The binder covers a mostly helical surface of an ABM domain-containing protein, where methionines, a tryptophan and small nonpolar residues lie among charged and polar side chains.

Target sequence: MTQEIVVVNFYALRDADGFERALKSLVPRVRLQGHPGLKSYRFFGSGPKERRLVAIYDGPEAWVGHHDLIMGWQEMVALRAAARLARVDLYGPLTPPMRDWIDQMGLGNKVRHQGEAIAGFRR

Starting binder sequence: SLAVRVAALFGALHGILRRLQRRARTGGEEMKRIAREFDKINRKLARLNSAYEDSEDPEEKRRLLEAMIKVIREMVAFIAKHVPEELPALN

Backbone model:
Amino acid sequence: MTQEIVVVNFYALRDADGFERALKSLVPRVRLQGHPGLKSYRFFGSGPKERRLVAIYDGPEAWVGHHDLIMGWQEMVALRAAARLARVDLYGPLTPPMRDWIDQMGLGNKVRHQGEAIAGFRR
Amino acid sequence: SLAVRVAALFGALHGILRRLQRRARTGGEEMKRIAREFDKINRKLARLNSAYEDSEDPEEKRRLLEAMIKVIREMVAFIAKHVPEELPALN
């Protein structure tokens, strides 16, 4: 079993064009300047007013470190202006430092812990 | 815009909280008290931000934004009084 964390963030769009513009600057910045423990960062459409982020982290420290790093970035501010975060489904360990971060940002009612891995692999 | 500036300050103030909590782990009781008090104020801001982001009523969003600004001023005053070395992080 790994300490790997997979999240799915569900966004309700306020401004689809603004969200797309934010992603065009955010994703390259995360790739080049982001936390090394963030291993995958991909956004998907699922409807005209819905978007999803699927992200994979090496573990709890990478989850916290990524969020500490990017929350003040202009690109993240722009993304939050363009969409409301409606839900986060989190798979993997949910440690006290992660819970602290979630609570400090007022996200306790949005994050759903789906449990830790019981079997599986990643190539 | 004012909403963008408030969002940026929310992020920066959260970053300051995280640094104070790290300092408090190895610090004395004064630093621990400072981090706890700042966390209490931050929780007010976080609740307002959550309500702001969830609202679809422009007038309610305006009132929430004004309330967030008042709490931000309280947090800046706290920083200036207790941890002025953190003020540059808000620029």

Every structure and effect on binding here is a prediction, presumably a reasonable guess, and none is a measurement.

## Trial 1

Q: H14, on the binder's first helix, rests against target W101, Q104 and M105 and hydrogen-bonds to Q104. What does H14Q do?

A: Predicted binding is weaker. Glutamine touches target M71 and M105 but leaves W101 and Q104, which the flat ring probably covers better.

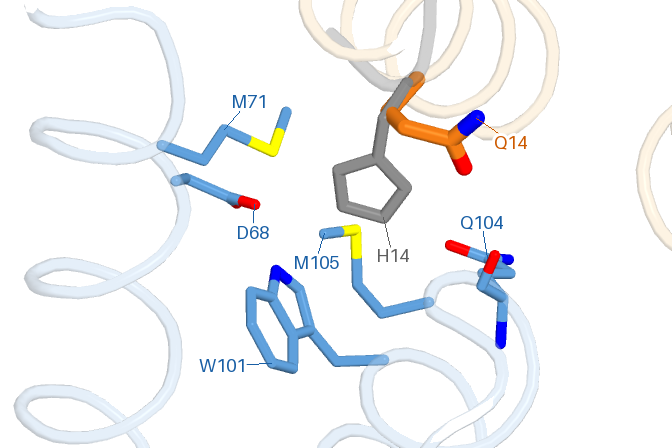
H14Q, with the old side chain gray, the new one orange, and target D68, M71, W101, Q104 and M105 blue. Only one of the repeated predictions is pictured each time, with dashes for its possible hydrogen bonds; the text goes by what most predictions agree on, which may be fewer bonds.

## Trial 2

Q: On the same helix, F10 touches target M105, while R18 lies against target W101 and forms a salt bridge with D68. How do F10V and R18Q fare together?

A: Predicted binding is much weaker. Valine hardly reaches M105. Glutamine touches D68 and hydrogen-bonds to target Q104, but cannot pair charges. Either loss could be responsible.

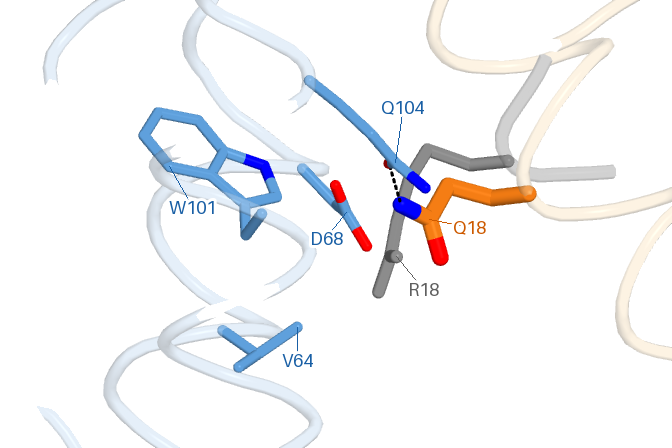
R18Q with target V64, D68, W101 and Q104.

## Trial 3

Q: A46, on the binder's second helix, sits against target M105. What follows from A46L?

A: The edit weakens predicted binding. Leucine reaches target M71, Q104 and M105, but binder F10 loses M105, and H14 loses W101 and its hydrogen bond to Q104. The added bulk seems to disturb neighboring contacts.

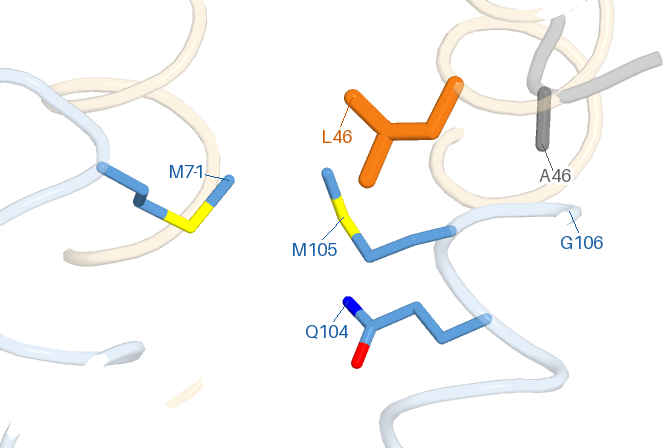
A46L with target M71, Q104, M105 and G106.

## Trial 4

Q: Binder L17 touches target Q104, and R18 meets target D68 and W101. What happens with L17F and R18D?

A: Predicted binding is far weaker. The binder cannot be placed reliably, so contacts offer no explanation, though aspartate could repel the acidic D68.

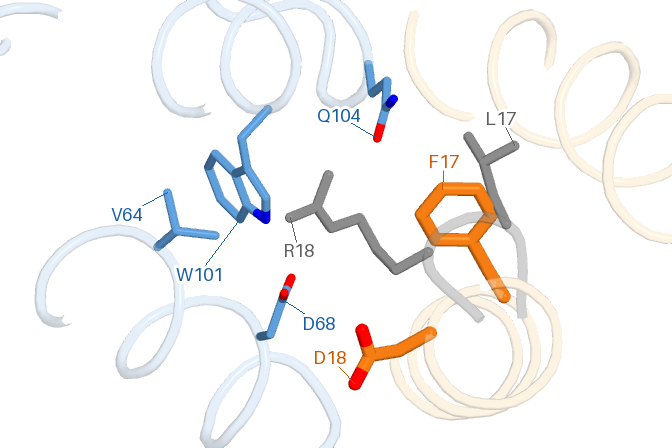
R18D and L17F with target V64, D68, W101 and Q104.

## Trial 5

Q: Binder A3 and M68, on the first and third helices, make no lasting contact with the target. Do A3G and M68Q matter?

A: Predicted binding is about the same, probably because neither new residue engages the target. The starting binder remains the best design so far.

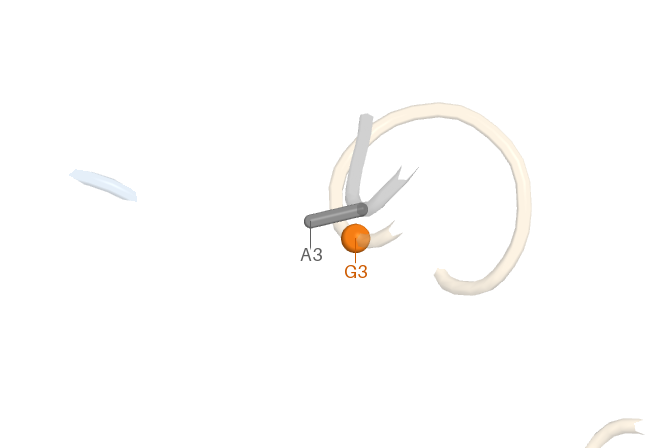
A3G, with no target residue near enough to draw.

## Trial 6

Q: Binder G11 grazes target M71, and R18 pairs with target D68. What comes of G11A with R18N?

A: Predicted binding hardly changes, and neither edit is kept. Asparagine loses the salt bridge, while alanine settles against M71 and binder H14 gains a hydrogen bond to D68. These gains may offset the loss.

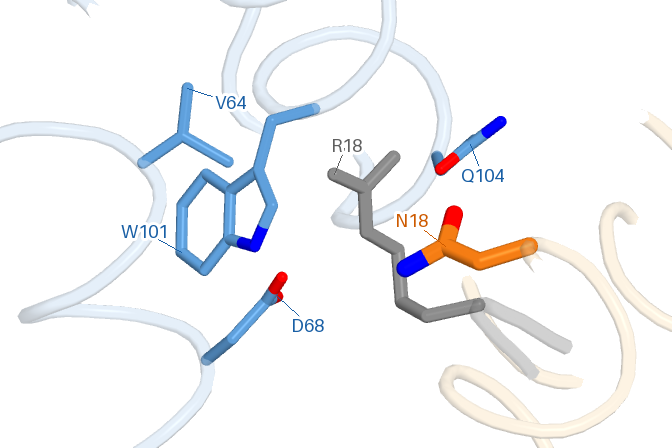
R18N with target V64, D68, W101 and Q104.

## Trial 7

Q: On the binder's second helix, D39 brushes target Q104 and A46 touches target M105. What do D39H and A46Y do?

A: They make predicted binding weaker. Histidine hydrogen-bonds to Q104, and tyrosine reaches target M71, Q104 and M105. Binder F10 and H14 lose the same contacts as with A46L, again suggesting crowding.

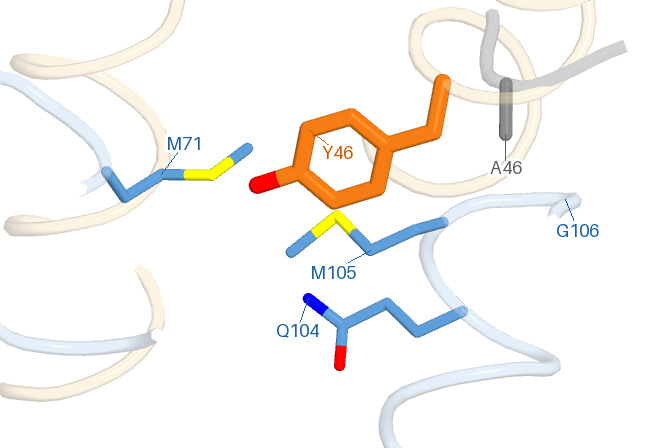
A46Y with target M71, Q104, M105 and G106.

## Trial 8

Q: Binder R18 contacts target D68 and W101, and A46 contacts target M105. What about R18H with A46I?

A: Much weaker binding is predicted, with no dependable arrangement of the complex to inspect. A shorter, mostly neutral histidine and a bulkier isoleucine could both contribute.

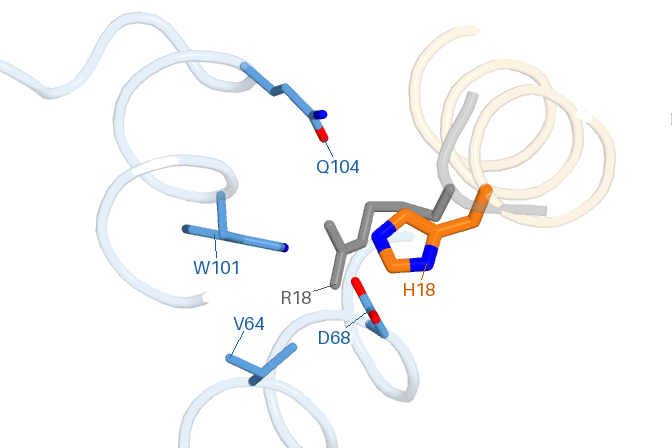
R18H with target V64, D68, W101 and Q104.

## Trial 9

Q: On the binder's first helix, A7 skims target V77 and R80, and Q21 hydrogen-bonds to target Q104. How do A7L and Q21L fare?

A: Predicted binding is stronger, and both edits enter the best design so far. L7 lies against target R80 and A81, with a backbone hydrogen bond to R80. Binder positions 14 and 21 lose their hydrogen bonds to Q104, while R18 gains one. The packing at position 7 may drive the gain, but neither edit is tested alone.

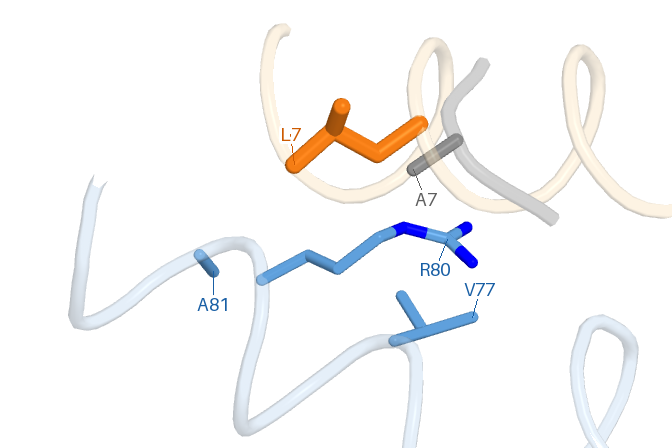
A7L with target V77, R80 and A81.

## Trial 10

Q: Binder A46 now only brushes target D103, Q104, M105 and G106. What does A46E do?

A: Predicted binding becomes far weaker. Glutamate touches M105 and hydrogen-bonds to the G106 backbone, but binder R18 loses its packing against target D68. Confining a negative charge near D103 probably costs more than the hydrogen bond returns.

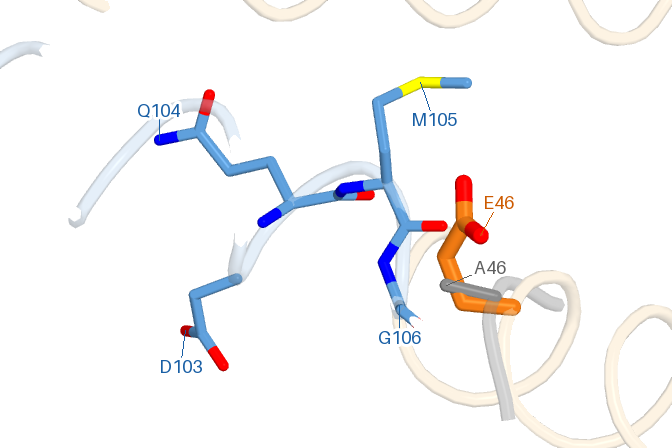
A46E with target D103, Q104, M105 and G106.

## Trial 11

Q: Binder H14 lies against target W101, Q104 and M105, while E37, on the second helix, has no stable target contact. What follows from H14F and E37K?

A: The pair strengthens predicted binding and is carried forward. Phenylalanine keeps the same partners, and its nonpolar ring plausibly suits tryptophan and methionine better. K37 stays off the interface, though its charge could contribute.

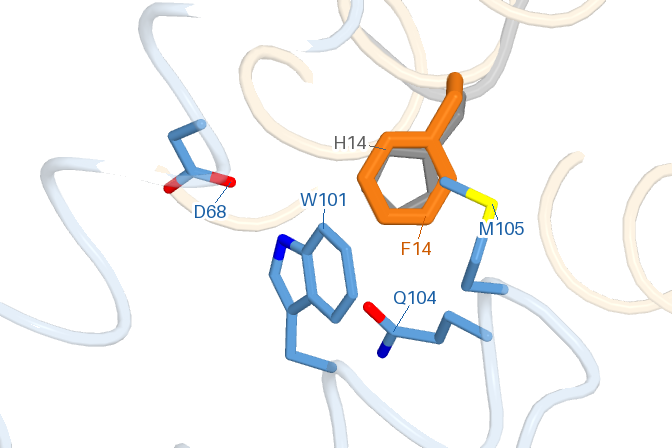
H14F with target D68, W101, Q104 and M105.

## Trial 12

Q: In the best design so far, A46 rests on target M105. How does A46L fare in this setting?

A: Predicted binding is weaker. Leucine keeps M105, but despite gains elsewhere, binder L17 and N42 lose contacts with target Q104, and binder D54 loses its salt bridge to target K110. The larger residue likely shifts the helices.

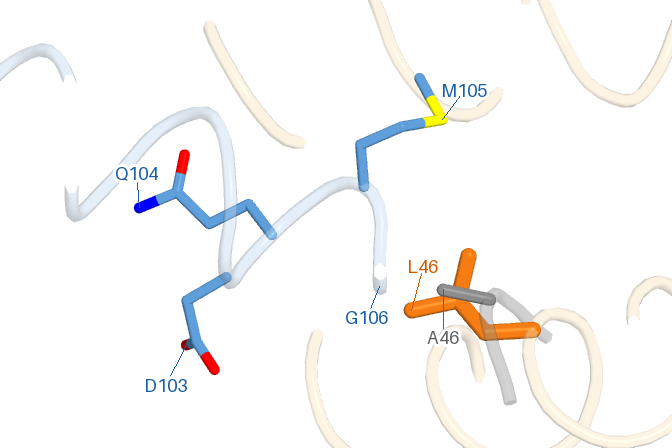
A46L with target D103, Q104, M105 and G106.

## Trial 13

Q: Binder R18 engages target D68, W101 and Q104, while D39 just reaches Q104. What happens with R18G and D39T?

A: Far weaker binding is predicted. Threonine rests on Q104, but glycine only grazes target M105, and binder L7 leaves target R80 and A81. Removing the arginine probably lets the binder slip.

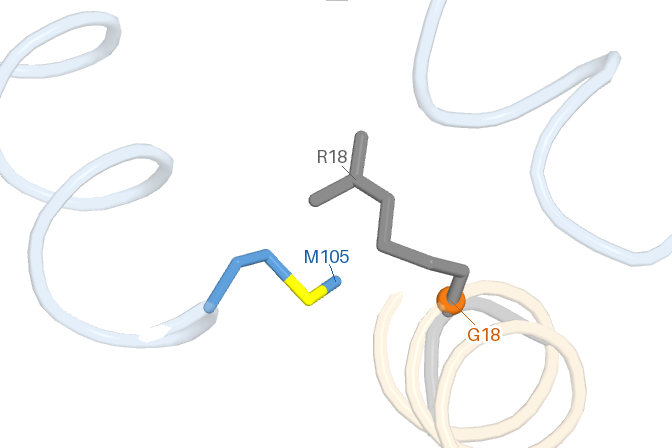
R18G with target M105, the old binder laid onto the new pose.

## Trial 14

Q: G11, on the binder's first helix, lightly touches target M71 and G72. What does G11L do?

A: Predicted binding is stronger, and the edit is kept. Leucine nestles against target M71, V77 and M105, apparently filling a nonpolar space that glycine leaves empty. Binder L7 also gains V77, and E53 gains a salt bridge to target R80.

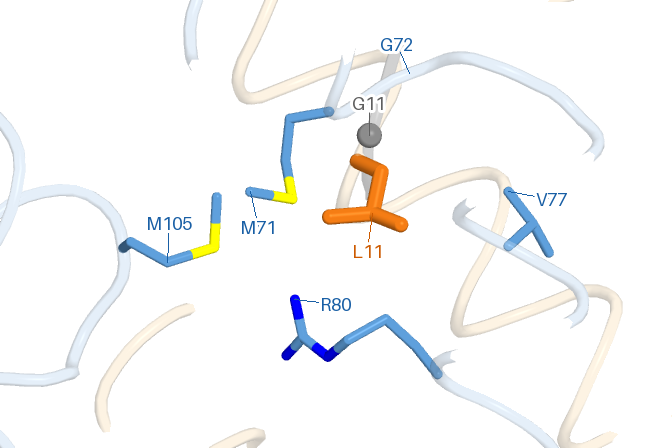
G11L with target M71, G72, V77, R80 and M105.

## Trial 15

Q: Binder L7 covers target V77, R80 and A81, while A46 skims target D103 through G106. What comes of L7V with A46P?

A: Together they weaken predicted binding. Valine makes no lasting contact. Proline touches target M105, but binder N42 loses its hydrogen bond to the target Q104 backbone. Shorter reach and a strained second helix are both plausible causes.

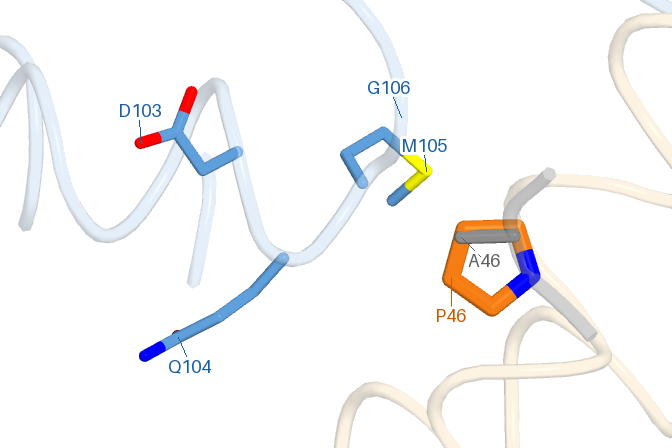
A46P with target D103, Q104, M105 and G106.

## Trial 16

Q: Binder F10 rests on target M105, and A46 lightly meets target D103 through G106. What about F10Y with A46Y?

A: Predicted binding comes out weaker. Y10 adds a hydrogen bond to the M105 backbone and Y46 covers Q104 through G106, but binder L11 loses M105. The tyrosines may crowd it out.

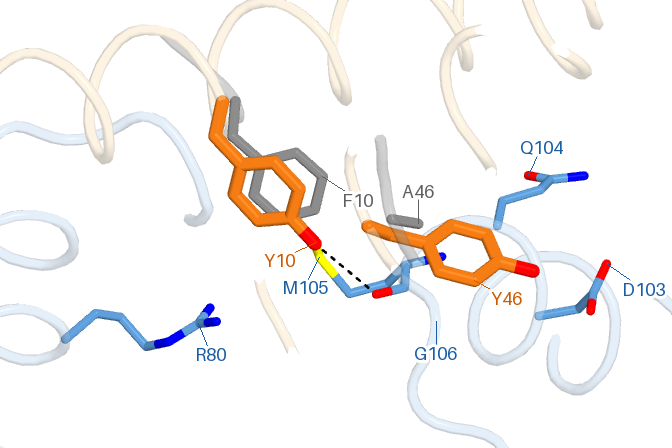
A46Y and F10Y with target R80, D103, Q104, M105 and G106.

## Trial 17

Q: Binder F14 contacts target W101, Q104 and M105, and S50, on the second helix, grazes target G106 and N109. How do F14V and S50T fare?

A: Predicted binding is essentially unchanged, and neither edit is kept. Valine touches target M71 and M105, while binder L11 loses M71 and V77. Threonine's new hydrogen bond to the G106 backbone may compensate.

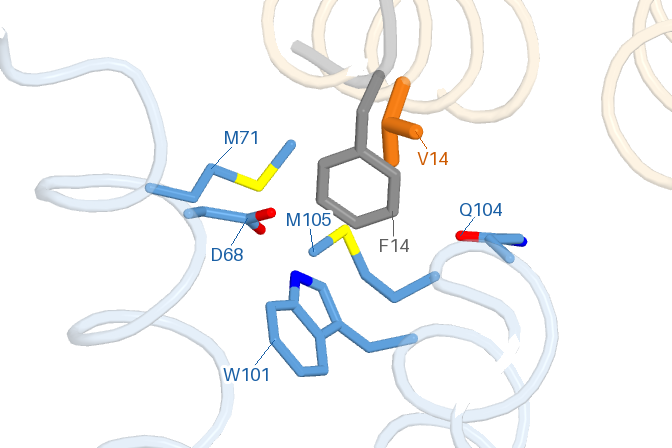
F14V with target D68, M71, W101, Q104 and M105.

## What the predictions favor

The best design overall carries A7L, G11L, H14F, Q21L and E37K, and its predicted binding is much stronger than that of the start.

Final sequence: SLAVRVLALFLALFGILRRLLRRARTGGEEMKRIARKFDKINRKLARLNSAYEDSEDPEEKRRLLEAMIKVIREMVAFIAKHVPEELPALN

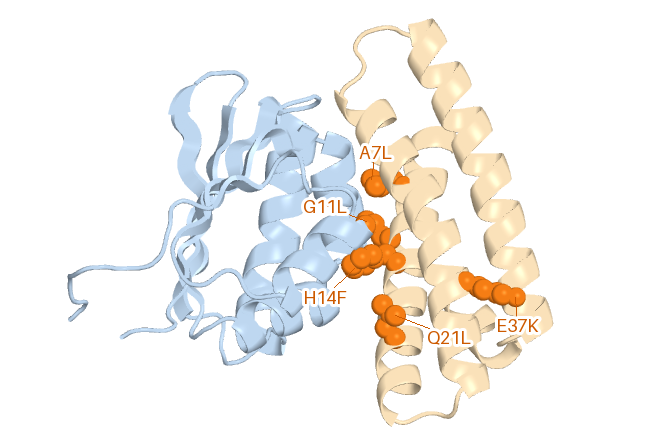
The whole final complex, with the target pale blue, the binder pale orange and side chains that differ from the start as orange spheres.

The predictions favor a nonpolar face on the binder's first helix. Leucines at 7 and 11 cover target M71, V77, R80 and A81, while phenylalanines at 10 and 14 meet target M105, with F14 also reaching W101. Valine at 14 is tolerated alongside S50T.

Polar contacts border this face. Position 18 favors arginine, which pairs with target D68 and hydrogen-bonds to Q104. Its replacements, always made with another edit, give much weaker predicted binding, except for R18N with G11A. In the final model, binder R22 also pairs with D68, N42 bonds to the Q104 backbone, and E53 and D54 form salt bridges with target R80, R84 and K110, though no trial edits these positions.

Binder position 46 is best left as alanine, since every variant with a bulky residue, glutamate or proline there has weaker predicted binding. The predictions reward added bulk where it seems to fill open nonpolar space, and disfavor it where it displaces existing contacts.